# Designing a minibinder against a CheX-like domain

The target is a chemotaxis phosphatase CheX-like domain-containing protein from unclassified Bacillota.

Target sequence: MAPLCGGMTAVMNEALDHAAHALSEFLDTRLKWTAEVRISSHRLAQLPALCGPEDTPVAAAFFEVRGDLTGYLLLAIPEKPAQEMVKQLLGVIGGGADQELVDSTLGELGNVVGSAFLNVLADRHGITVVPSPPQVTWDMVGALLATLAGALAVQAGDEWPVVHTQLQTSGADLPLFLIWIPGQTIEQQ

Starting minibinder, the first baseline: MSKRDKFLIRLEKFFEKDVNYYLDYLKEKIELAKGDPEELKMFEEAKEKWEEYDEKLRKFYKRVL

Backbone model:
Amino acid sequence: MAPLCGGMTAVMNEALDHAAHALSEFLDTRLKWTAEVRISSHRLAQLPALCGPEDTPVAAAFFEVRGDLTGYLLLAIPEKPAQEMVKQLLGVIGGGADQELVDSTLGELGNVVGSAFLNVLADRHGITVVPSPPQVTWDMVGALLATLAGALAVQAGDEWPVVHTQLQTSGADLPLFLIWIPGQTIEQQ
Amino acid sequence: MSKRDKFLIRLEKFFEKDVNYYLDYLKEKIELAKGDPEELKMFEEAKEKWEEYDEKLRKFYKRVL
């Protein structure tokens, strides 16, 4: 287990850098992103508190990853920054914008970040993976992580490796949380 | 062209590239998995979800652009 993860921090940093660059390029020059990675082992019961207070409201995109490797990817932005980002991007909030427009936009932004992240992981392992289409939800972050814990509970394992990171812009208050939990090895898929 | 429209057009172009890439991959995996019923089912379900999402988002972009 540890030898297989010997270069994991470097691969994760590259994947996060690629995701940050993809988002920055996509959103033009208004945002610049840097990544900070943490890799740790957690029991399922610890997941709801992973991102700080469990009652933190977020907009989140959830992805089930399949292919040569399975796993779960959760991208989350605190609710108020997410609403402000959407307002800046779409220009019309409230009466002019509907929830489908907001959710579809956030889902597709999640695809930008998620695809960039997963492509590096896949290339570095010489595999191919495919995420599910994004599932966008507005909820407390602890509730989302509890749902993820429930999905993992059907698999064997006491502790799960968790890549937890926060992408932030310099000078901006728009944190993006990225949580990646790889599934079992290819041999068990 | 407005800032909103420029953004949504960029998002639509990324979407089209993204969905084409995943559907092409899934078609290949389905062909390779024909001797493995569980793997075949997994990739067929994934492909169906992406086809449904593709249809949904094409309607969305047509409505907003």

All structures and binding outcomes described here are computed by a model; none has been measured.

## 1. p.Arg10Glu

Q: What happens when p.Arg10Glu reverses a charge on the binder's helix 1?

A: Computed binding stays about the same, so the baseline is kept. Arg10's side chain hydrogen-bonds to the backbone of the target's Glu25 and Phe26; Glu10 only brushes Phe26. Elsewhere, binder Tyr61 gains a hydrogen bond to the target's Glu108 and Val64 packs against Leu101, which may offset the loss.

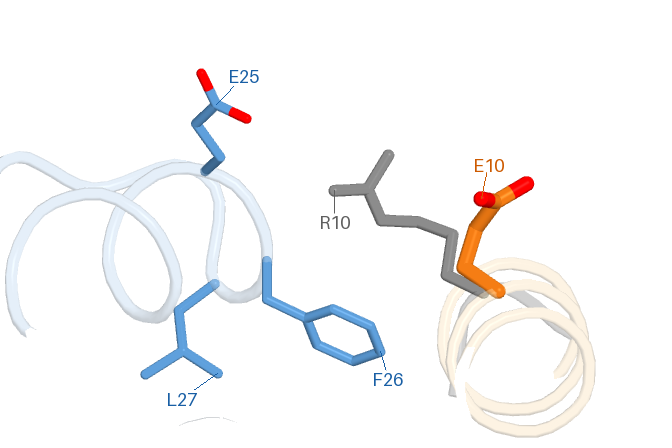
Close-up of p.Arg10Glu near the target's Glu25, Phe26 and Leu27, with the old side chain gray, the new one orange and the target's residues blue. Here and below, any dashes link polar atoms that lie close in one sampled model; only those that persist from model to model count as bonds in the text.

## 2. p.Phe7Leu

Q: Can helix 1 trade an aromatic ring for a smaller greasy side chain through p.Phe7Leu?

A: Computed binding goes down by a large margin, and the baseline stands. Phe7 packs against the target's Phe26, Leu89, Leu90 and Thr105, whereas Leu7 keeps only the two leucines. Binder Leu11 also loses its packing on Glu108. The likely reason is size: leucine is too small to cover the same surface.

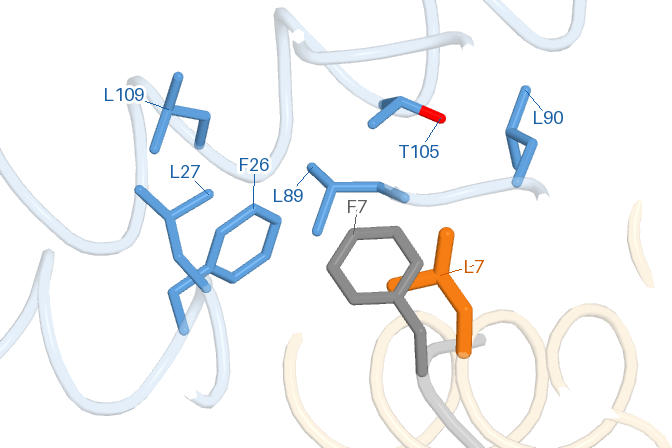
Close-up of p.Phe7Leu with the target's Phe26, Leu27, Leu89, Leu90, Thr105 and Leu109.

## 3. p.Tyr22Phe, p.Tyr25Ile and p.Tyr53Asn

Q: How does the binder fare when three tyrosines change together, p.Tyr22Phe and p.Tyr25Ile on helix 1 and p.Tyr53Asn on helix 2?

A: This variant is strongly disfavored by the calculation and is not carried forward. Phe22 still packs on the target's Pro131 and adds Val130, but loses Tyr22's hydrogen bond to Ser115. Ile25 keeps its contacts with Thr128 and Val130. Asn53 keeps Pro133 while losing Pro134 and a hydrogen bond to Glu108. Lost polar contacts may contribute, but the mutations cannot be separated.

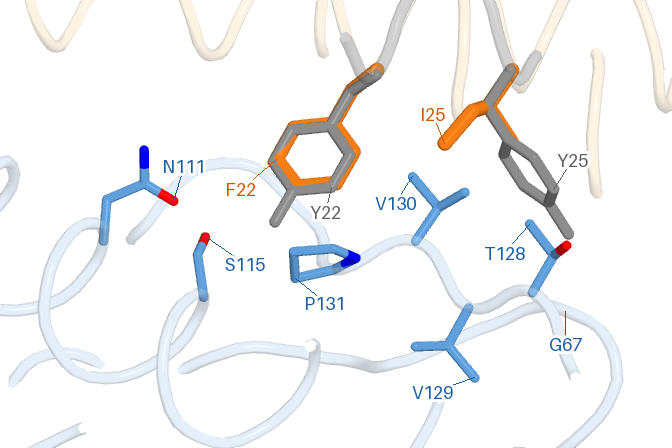
Close-up of p.Tyr22Phe and p.Tyr25Ile with the target's Gly67, Asn111, Ser115, Thr128, Val129, Val130 and Pro131.

## 4. p.Phe60Gly

Q: Does helix 2 need a side chain at position 60, or will p.Phe60Gly do?

A: Computed binding drops steeply, leaving the baseline in place. Phe60 packs against the target's Leu101 and Ser104, while Gly60 has no steady target contact. With no side chain, glycine probably leaves this greasy patch uncovered.

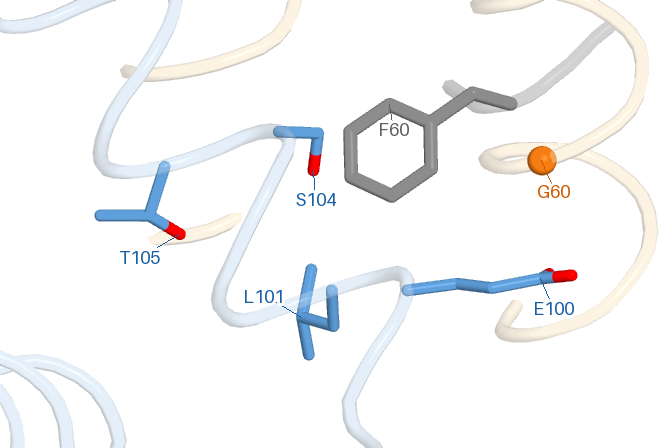
Close-up of p.Phe60Gly with the target's Glu100, Leu101, Ser104 and Thr105.

## 5. p.Phe14Tyr, p.Tyr25Ser, p.Lys29Tyr and p.Phe43Thr

Q: What do p.Phe14Tyr, p.Tyr25Ser and p.Lys29Tyr on helix 1 do in company with p.Phe43Thr on helix 2?

A: The combination is disfavored by the calculation, and the baseline remains. Tyr29 gains packing on the target's Gly67 and Thr128 and hydrogen bonds to Asp68 and Thr128. Against that, Tyr14 keeps Val112 but loses Phe26, and Ser25 hardly reaches Thr128 or Val130. Position 43 makes no steady contact either way. Binder Phe7 and Leu11 also lose packing. Serine's small size is a plausible factor, though not an isolated one.

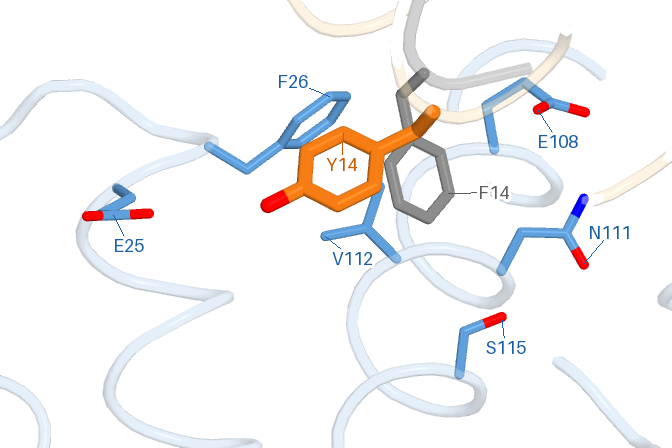
Close-up of p.Phe14Tyr with the target's Glu25, Phe26, Glu108, Asn111, Val112 and Ser115.

## 6. p.Leu8Val, p.Phe14Tyr and p.Phe15Ala

Q: What if helix 1 takes p.Leu8Val, p.Phe14Tyr and p.Phe15Ala at once?

A: Computed binding goes up, and this variant becomes the baseline. Val8 packs on the target's Leu101, where Leu8 only grazed Leu90. Tyr14 keeps both Phe26 and Val112, and Ala15 still touches Glu108. Binder Arg4 gains a backbone-to-backbone hydrogen bond with Leu90, and Asp18 one to Asn111; Arg63 loses a salt bridge with Asp98. The gain belongs to the set, not to any one mutation.

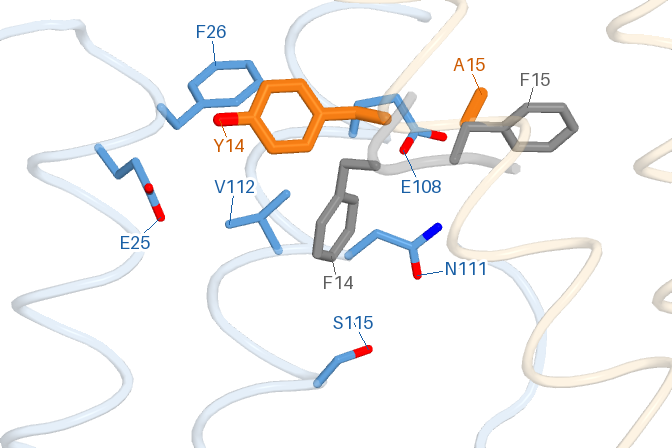
Close-up of p.Phe14Tyr and p.Phe15Ala with the target's Glu25, Phe26, Glu108, Asn111, Val112 and Ser115.

## 7. p.Leu11Trp

Q: Is there room on helix 1 for the much larger side chain of p.Leu11Trp?

A: Computed binding falls sharply, so the baseline holds. Leu11 packs on the target's Phe26, Ser104, Thr105 and Glu108; Trp11 keeps all but Ser104. Losses appear nearby: binder Lys3 gives up its hydrogen bond to the backbone of Gln88, and Arg4 all its contact with Leu90. Tryptophan's bulk may disturb how this end of the helix sits.

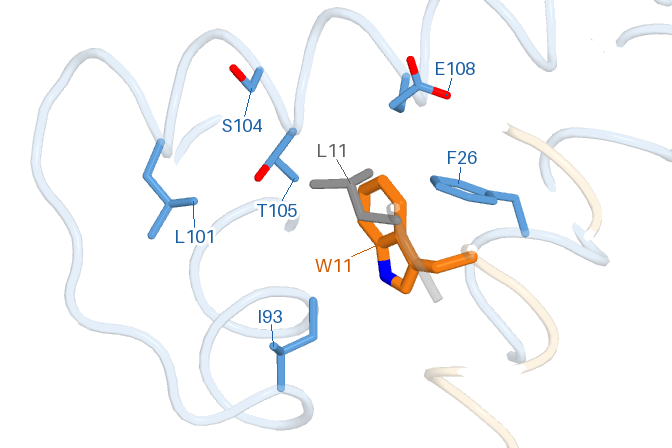
Close-up of p.Leu11Trp with the target's Phe26, Ile93, Leu101, Ser104, Thr105 and Glu108.

## 8. p.Tyr22Gln

Q: What does p.Tyr22Gln, an aromatic-to-polar mutation on helix 1, change?

A: It is favored by the calculation and becomes the baseline. Gln22 still packs on the target's Pro131 but lacks Tyr22's hydrogen bond to Ser115. Binder Tyr14 now also packs on Glu108, while Ala15 and Asp18 lose contacts. The contacts alone do not explain the gain, though they suggest that the Ser115 bond is dispensable.

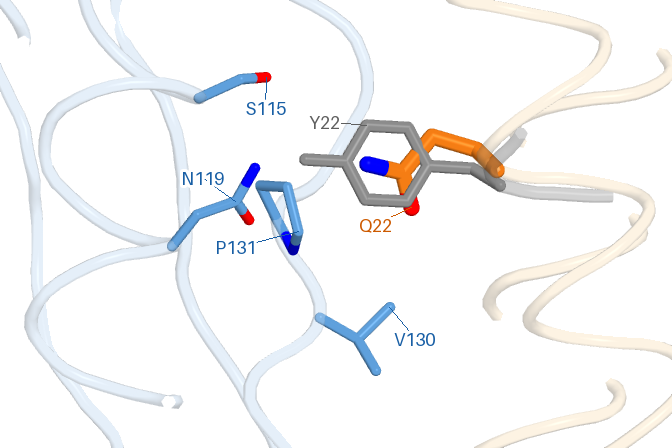
Close-up of p.Tyr22Gln with the target's Ser115, Asn119, Val130 and Pro131.

## 9. p.Leu11Tyr, p.Tyr21Thr, p.Met42Gln and p.Tyr53Lys

Q: How do p.Leu11Tyr and p.Tyr21Thr on helix 1 combine with p.Met42Gln and p.Tyr53Lys on helix 2?

A: The calculation disfavors this variant heavily, and the baseline is unchanged. No reliable bound arrangement emerges, so new contacts cannot be read. In the baseline, Leu11 packs on the target's Phe26, Ser104, Thr105 and Glu108, Met42 on Arg66, and Tyr53 on Pro133 and Pro134; Tyr21 only skims Asn119. Added polarity may hurt, but no single mutation can be blamed.

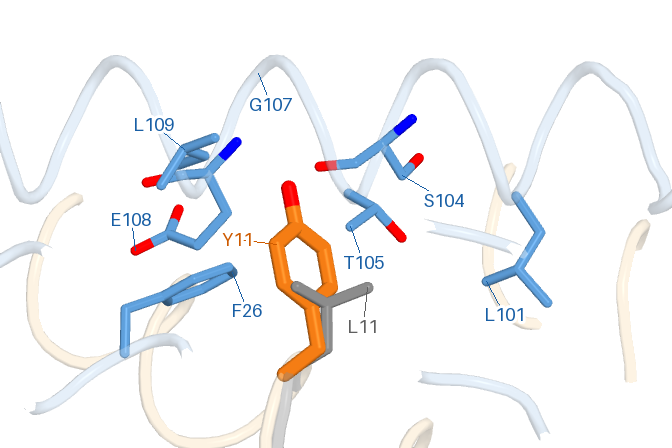
Close-up of p.Leu11Tyr, laid onto the earlier design's pose, with the target's Phe26, Leu101, Ser104, Thr105, Gly107, Glu108 and Leu109.

## 10. p.Arg4Leu

Q: Near the start of helix 1, can a greasy side chain replace a charged one through p.Arg4Leu?

A: Computed binding goes down, and the baseline stays. Leu4 still packs on the target's Leu90, but the backbone-to-backbone hydrogen bond that Arg4 makes there is gone. That lost bond may account for part of the drop.

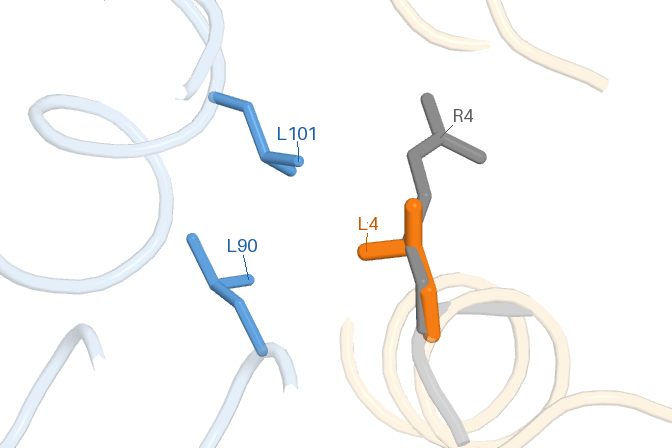
Close-up of p.Arg4Leu with the target's Leu90 and Leu101.

## 11. p.Tyr14Gln, p.Lys29Leu, p.Glu45Arg and p.Tyr53Leu

Q: What follows from p.Tyr14Gln and p.Lys29Leu on helix 1 with p.Glu45Arg and p.Tyr53Leu on helix 2?

A: There is a large fall in computed binding, and the baseline is retained. The model again settles on no dependable pose. The baseline has Tyr14 packing on the target's Phe26, Glu108 and Val112, Lys29 hydrogen-bonded to Thr128, Glu45 in a salt bridge with Arg66, and Tyr53 on Pro133 and Pro134. Arg45 would probably repel Arg66, but its share of the loss is unknown.

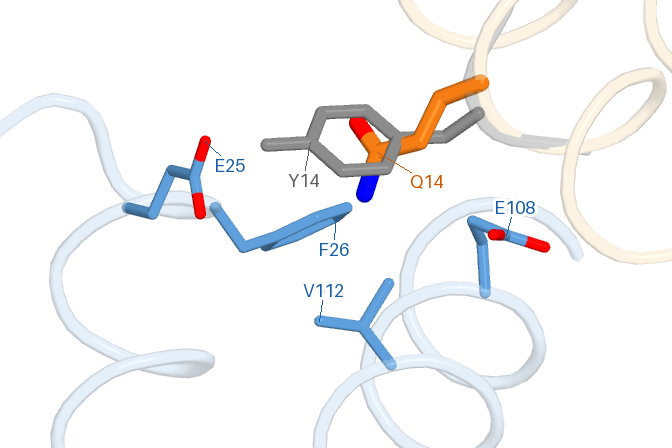
Close-up of p.Tyr14Gln, laid onto the earlier design's pose, with the target's Glu25, Phe26, Glu108 and Val112.

## 12. p.Arg10Lys, p.Tyr25Phe, p.Ala46Glu and p.Lys59Glu

Q: What is the joint effect of p.Arg10Lys and p.Tyr25Phe on helix 1 and p.Ala46Glu and p.Lys59Glu on helix 2?

A: Computed binding goes up, and this variant is the new baseline. Lys10 hydrogen-bonds to the backbone of the target's Glu25 and Phe26, where Arg10 had kept only Phe26. Phe25 still packs on Thr128. Glu46 packs on Val130 and forms a salt bridge with Arg66, a contact its negative charge suits; Ala46 barely reached the target. Position 59 makes no steady contact before or after. The four mutations share the credit.

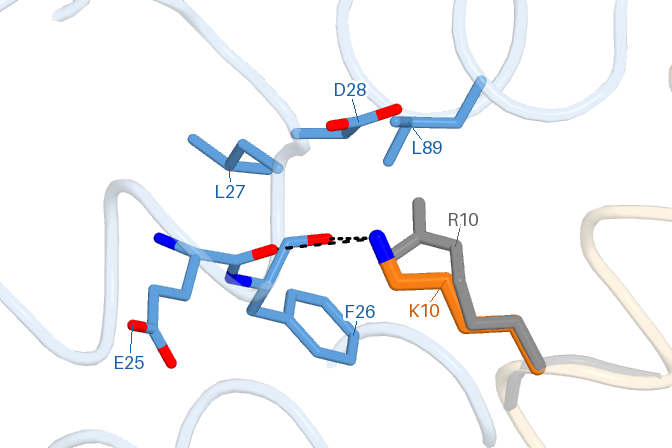
Close-up of p.Arg10Lys with the target's Glu25, Phe26, Leu27, Asp28 and Leu89.

## 13. p.Ala15Arg

Q: Does a long, positive side chain at position 15 on helix 1, p.Ala15Arg, make a difference?

A: Hardly any: computed binding is about level, and the baseline is kept. Arg15, like Ala15, only grazes the target's Glu108, despite the opposite charges. Binder Lys49 gains a salt bridge with Glu64, but Leu11 and Phe60 lose Ser104. These small changes may cancel out.

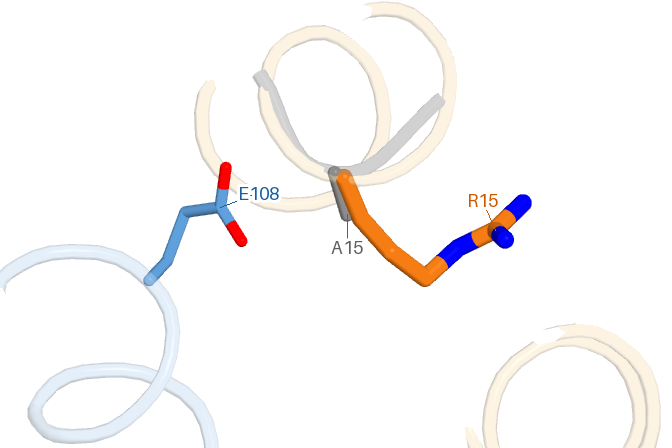
Close-up of p.Ala15Arg with the target's Glu108.

## 14. p.Arg4Leu, p.Met42Phe, p.Glu45Ala and p.Phe60Trp

Q: How does p.Arg4Leu on helix 1 fare alongside p.Met42Phe, p.Glu45Ala and p.Phe60Trp on helix 2?

A: Strongly disfavored by the calculation, the variant leaves the baseline as it was. Phe42 keeps the target's Arg66 and Gly67 and adds Val130, and Trp60 holds the same Glu100, Leu101 and Ser104 as Phe60. Leu4 again loses the backbone bond to Leu90, and Ala45 loses the salt bridge with Arg66. Removing Glu45's charge may matter, but the mutations are not isolated.

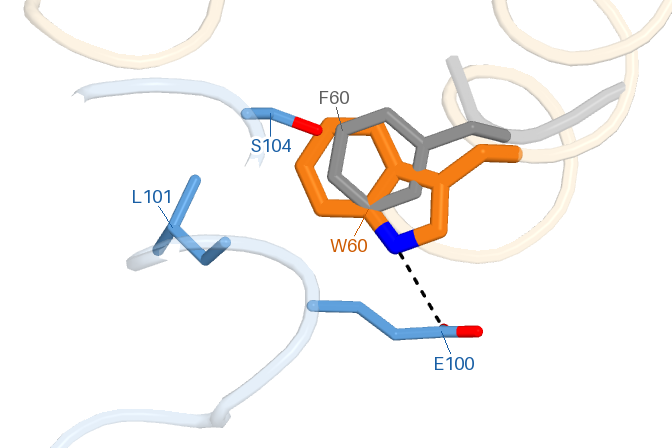
Close-up of p.Phe60Trp with the target's Glu100, Leu101 and Ser104.

## 15. p.Lys3Tyr, p.Phe7Glu, p.Leu11Ala and p.Glu46Asn

Q: What becomes of the interface with p.Lys3Tyr, p.Phe7Glu and p.Leu11Ala on helix 1 and p.Glu46Asn on helix 2?

A: Computed binding goes down a long way, and the baseline survives. Tyr3 has no steady contact, Glu7 just touches the target's Leu89, and Ala11 just touches Leu90. Asn46 hydrogen-bonds to the backbone of Pro131 but gives up Arg66. Putting a charge and a tiny side chain where Phe7 and Leu11 had packed is a likely, though unseparated, cause.

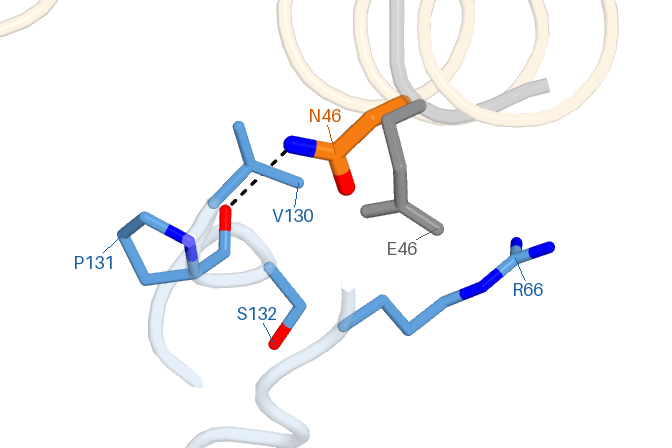
Close-up of p.Glu46Asn with the target's Arg66, Val130, Pro131 and Ser132.

## 16. p.Ala15Pro

Q: Can helix 1 accept a proline in its middle, p.Ala15Pro?

A: Computed binding falls by a wide margin, and the baseline stays put. Ala15 scarcely touches the target's Glu108, so lost side-chain contact explains little. Yet binder Lys3 and Arg4 lose their contacts with Gln88 and Leu90. Proline disrupts helices, which probably disturbs the whole segment.

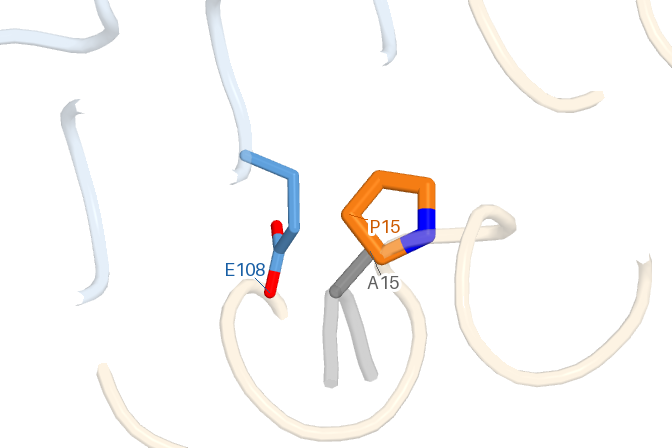
Close-up of p.Ala15Pro with the target's Glu108.

## 17. p.Phe7Leu, p.Ala15Phe, p.Asp18Gln and p.Gln22Glu

Q: What do p.Phe7Leu, p.Ala15Phe, p.Asp18Gln and p.Gln22Glu, all on helix 1, add up to?

A: The set is disfavored by the calculation, so the baseline does not move. Leu7 keeps the target's Leu89 and Leu90 but loses Thr105. Phe15 makes a backbone hydrogen bond to Glu108, Gln18 packs on Asn111 and hydrogen-bonds to Ser115, and Glu22 still packs on Pro131. The smaller Leu7 may outweigh these gains, but the set does not prove it.

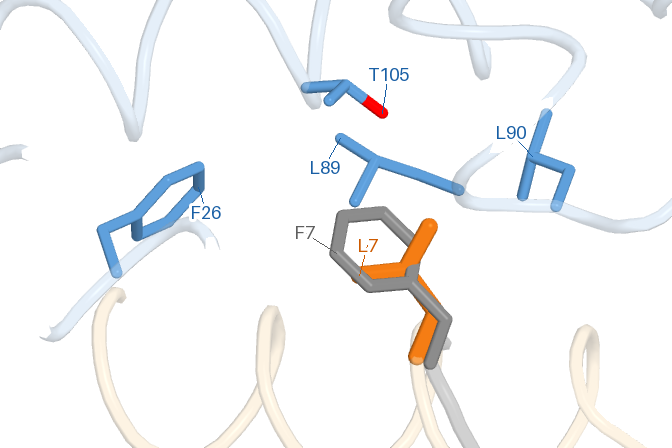
Close-up of p.Phe7Leu with the target's Phe26, Leu89, Leu90 and Thr105.

## The overall best and what this target wants

The best design is the variant from section 12, with a large predicted gain over the start. It carries p.Leu8Val, p.Arg10Lys, p.Phe14Tyr, p.Phe15Ala, p.Tyr22Gln, p.Tyr25Phe, p.Ala46Glu and p.Lys59Glu.

Final sequence: MSKRDKFVIKLEKYAEKDVNYQLDFLKEKIELAKGDPEELKMFEEEKEKWEEYDEKLREFYKRVL

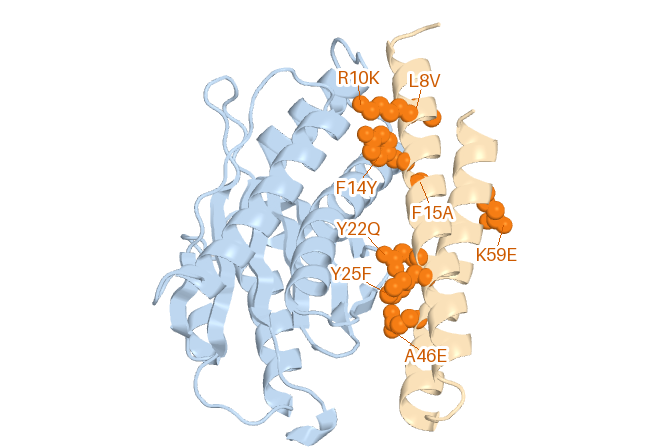
The whole final complex, target pale blue and binder pale orange, with side chains that differ from the start as orange spheres.

The predictions favor a greasy core on helix 1: phenylalanine at position 7 and leucine at 11, facing the target's Leu89, Leu90, Phe26 and Thr105. Leucine at 7 and tryptophan at 11 each cost a lot alone. On helix 2, position 60 needs a side chain over Leu101 and Ser104; phenylalanine serves, glycine does not, and tryptophan is unresolved.

Arg4 is worth keeping beside Leu90. Position 22 favors glutamine over tyrosine against Pro131. Position 15 tolerates alanine or arginine but not proline. Position 10 is forgiving: glutamate changes little, and lysine appears only within a favored set.

More tentatively, tyrosine at 14 suits Phe26 and Val112, although it occurs in both a favored and a disfavored set. Glutamates at 45 and 46 suit the target's Arg66, but their replacements were tried only in groups. Above all, the predictions advise against shrinking or charging the greasy core, and against breaking helix 1.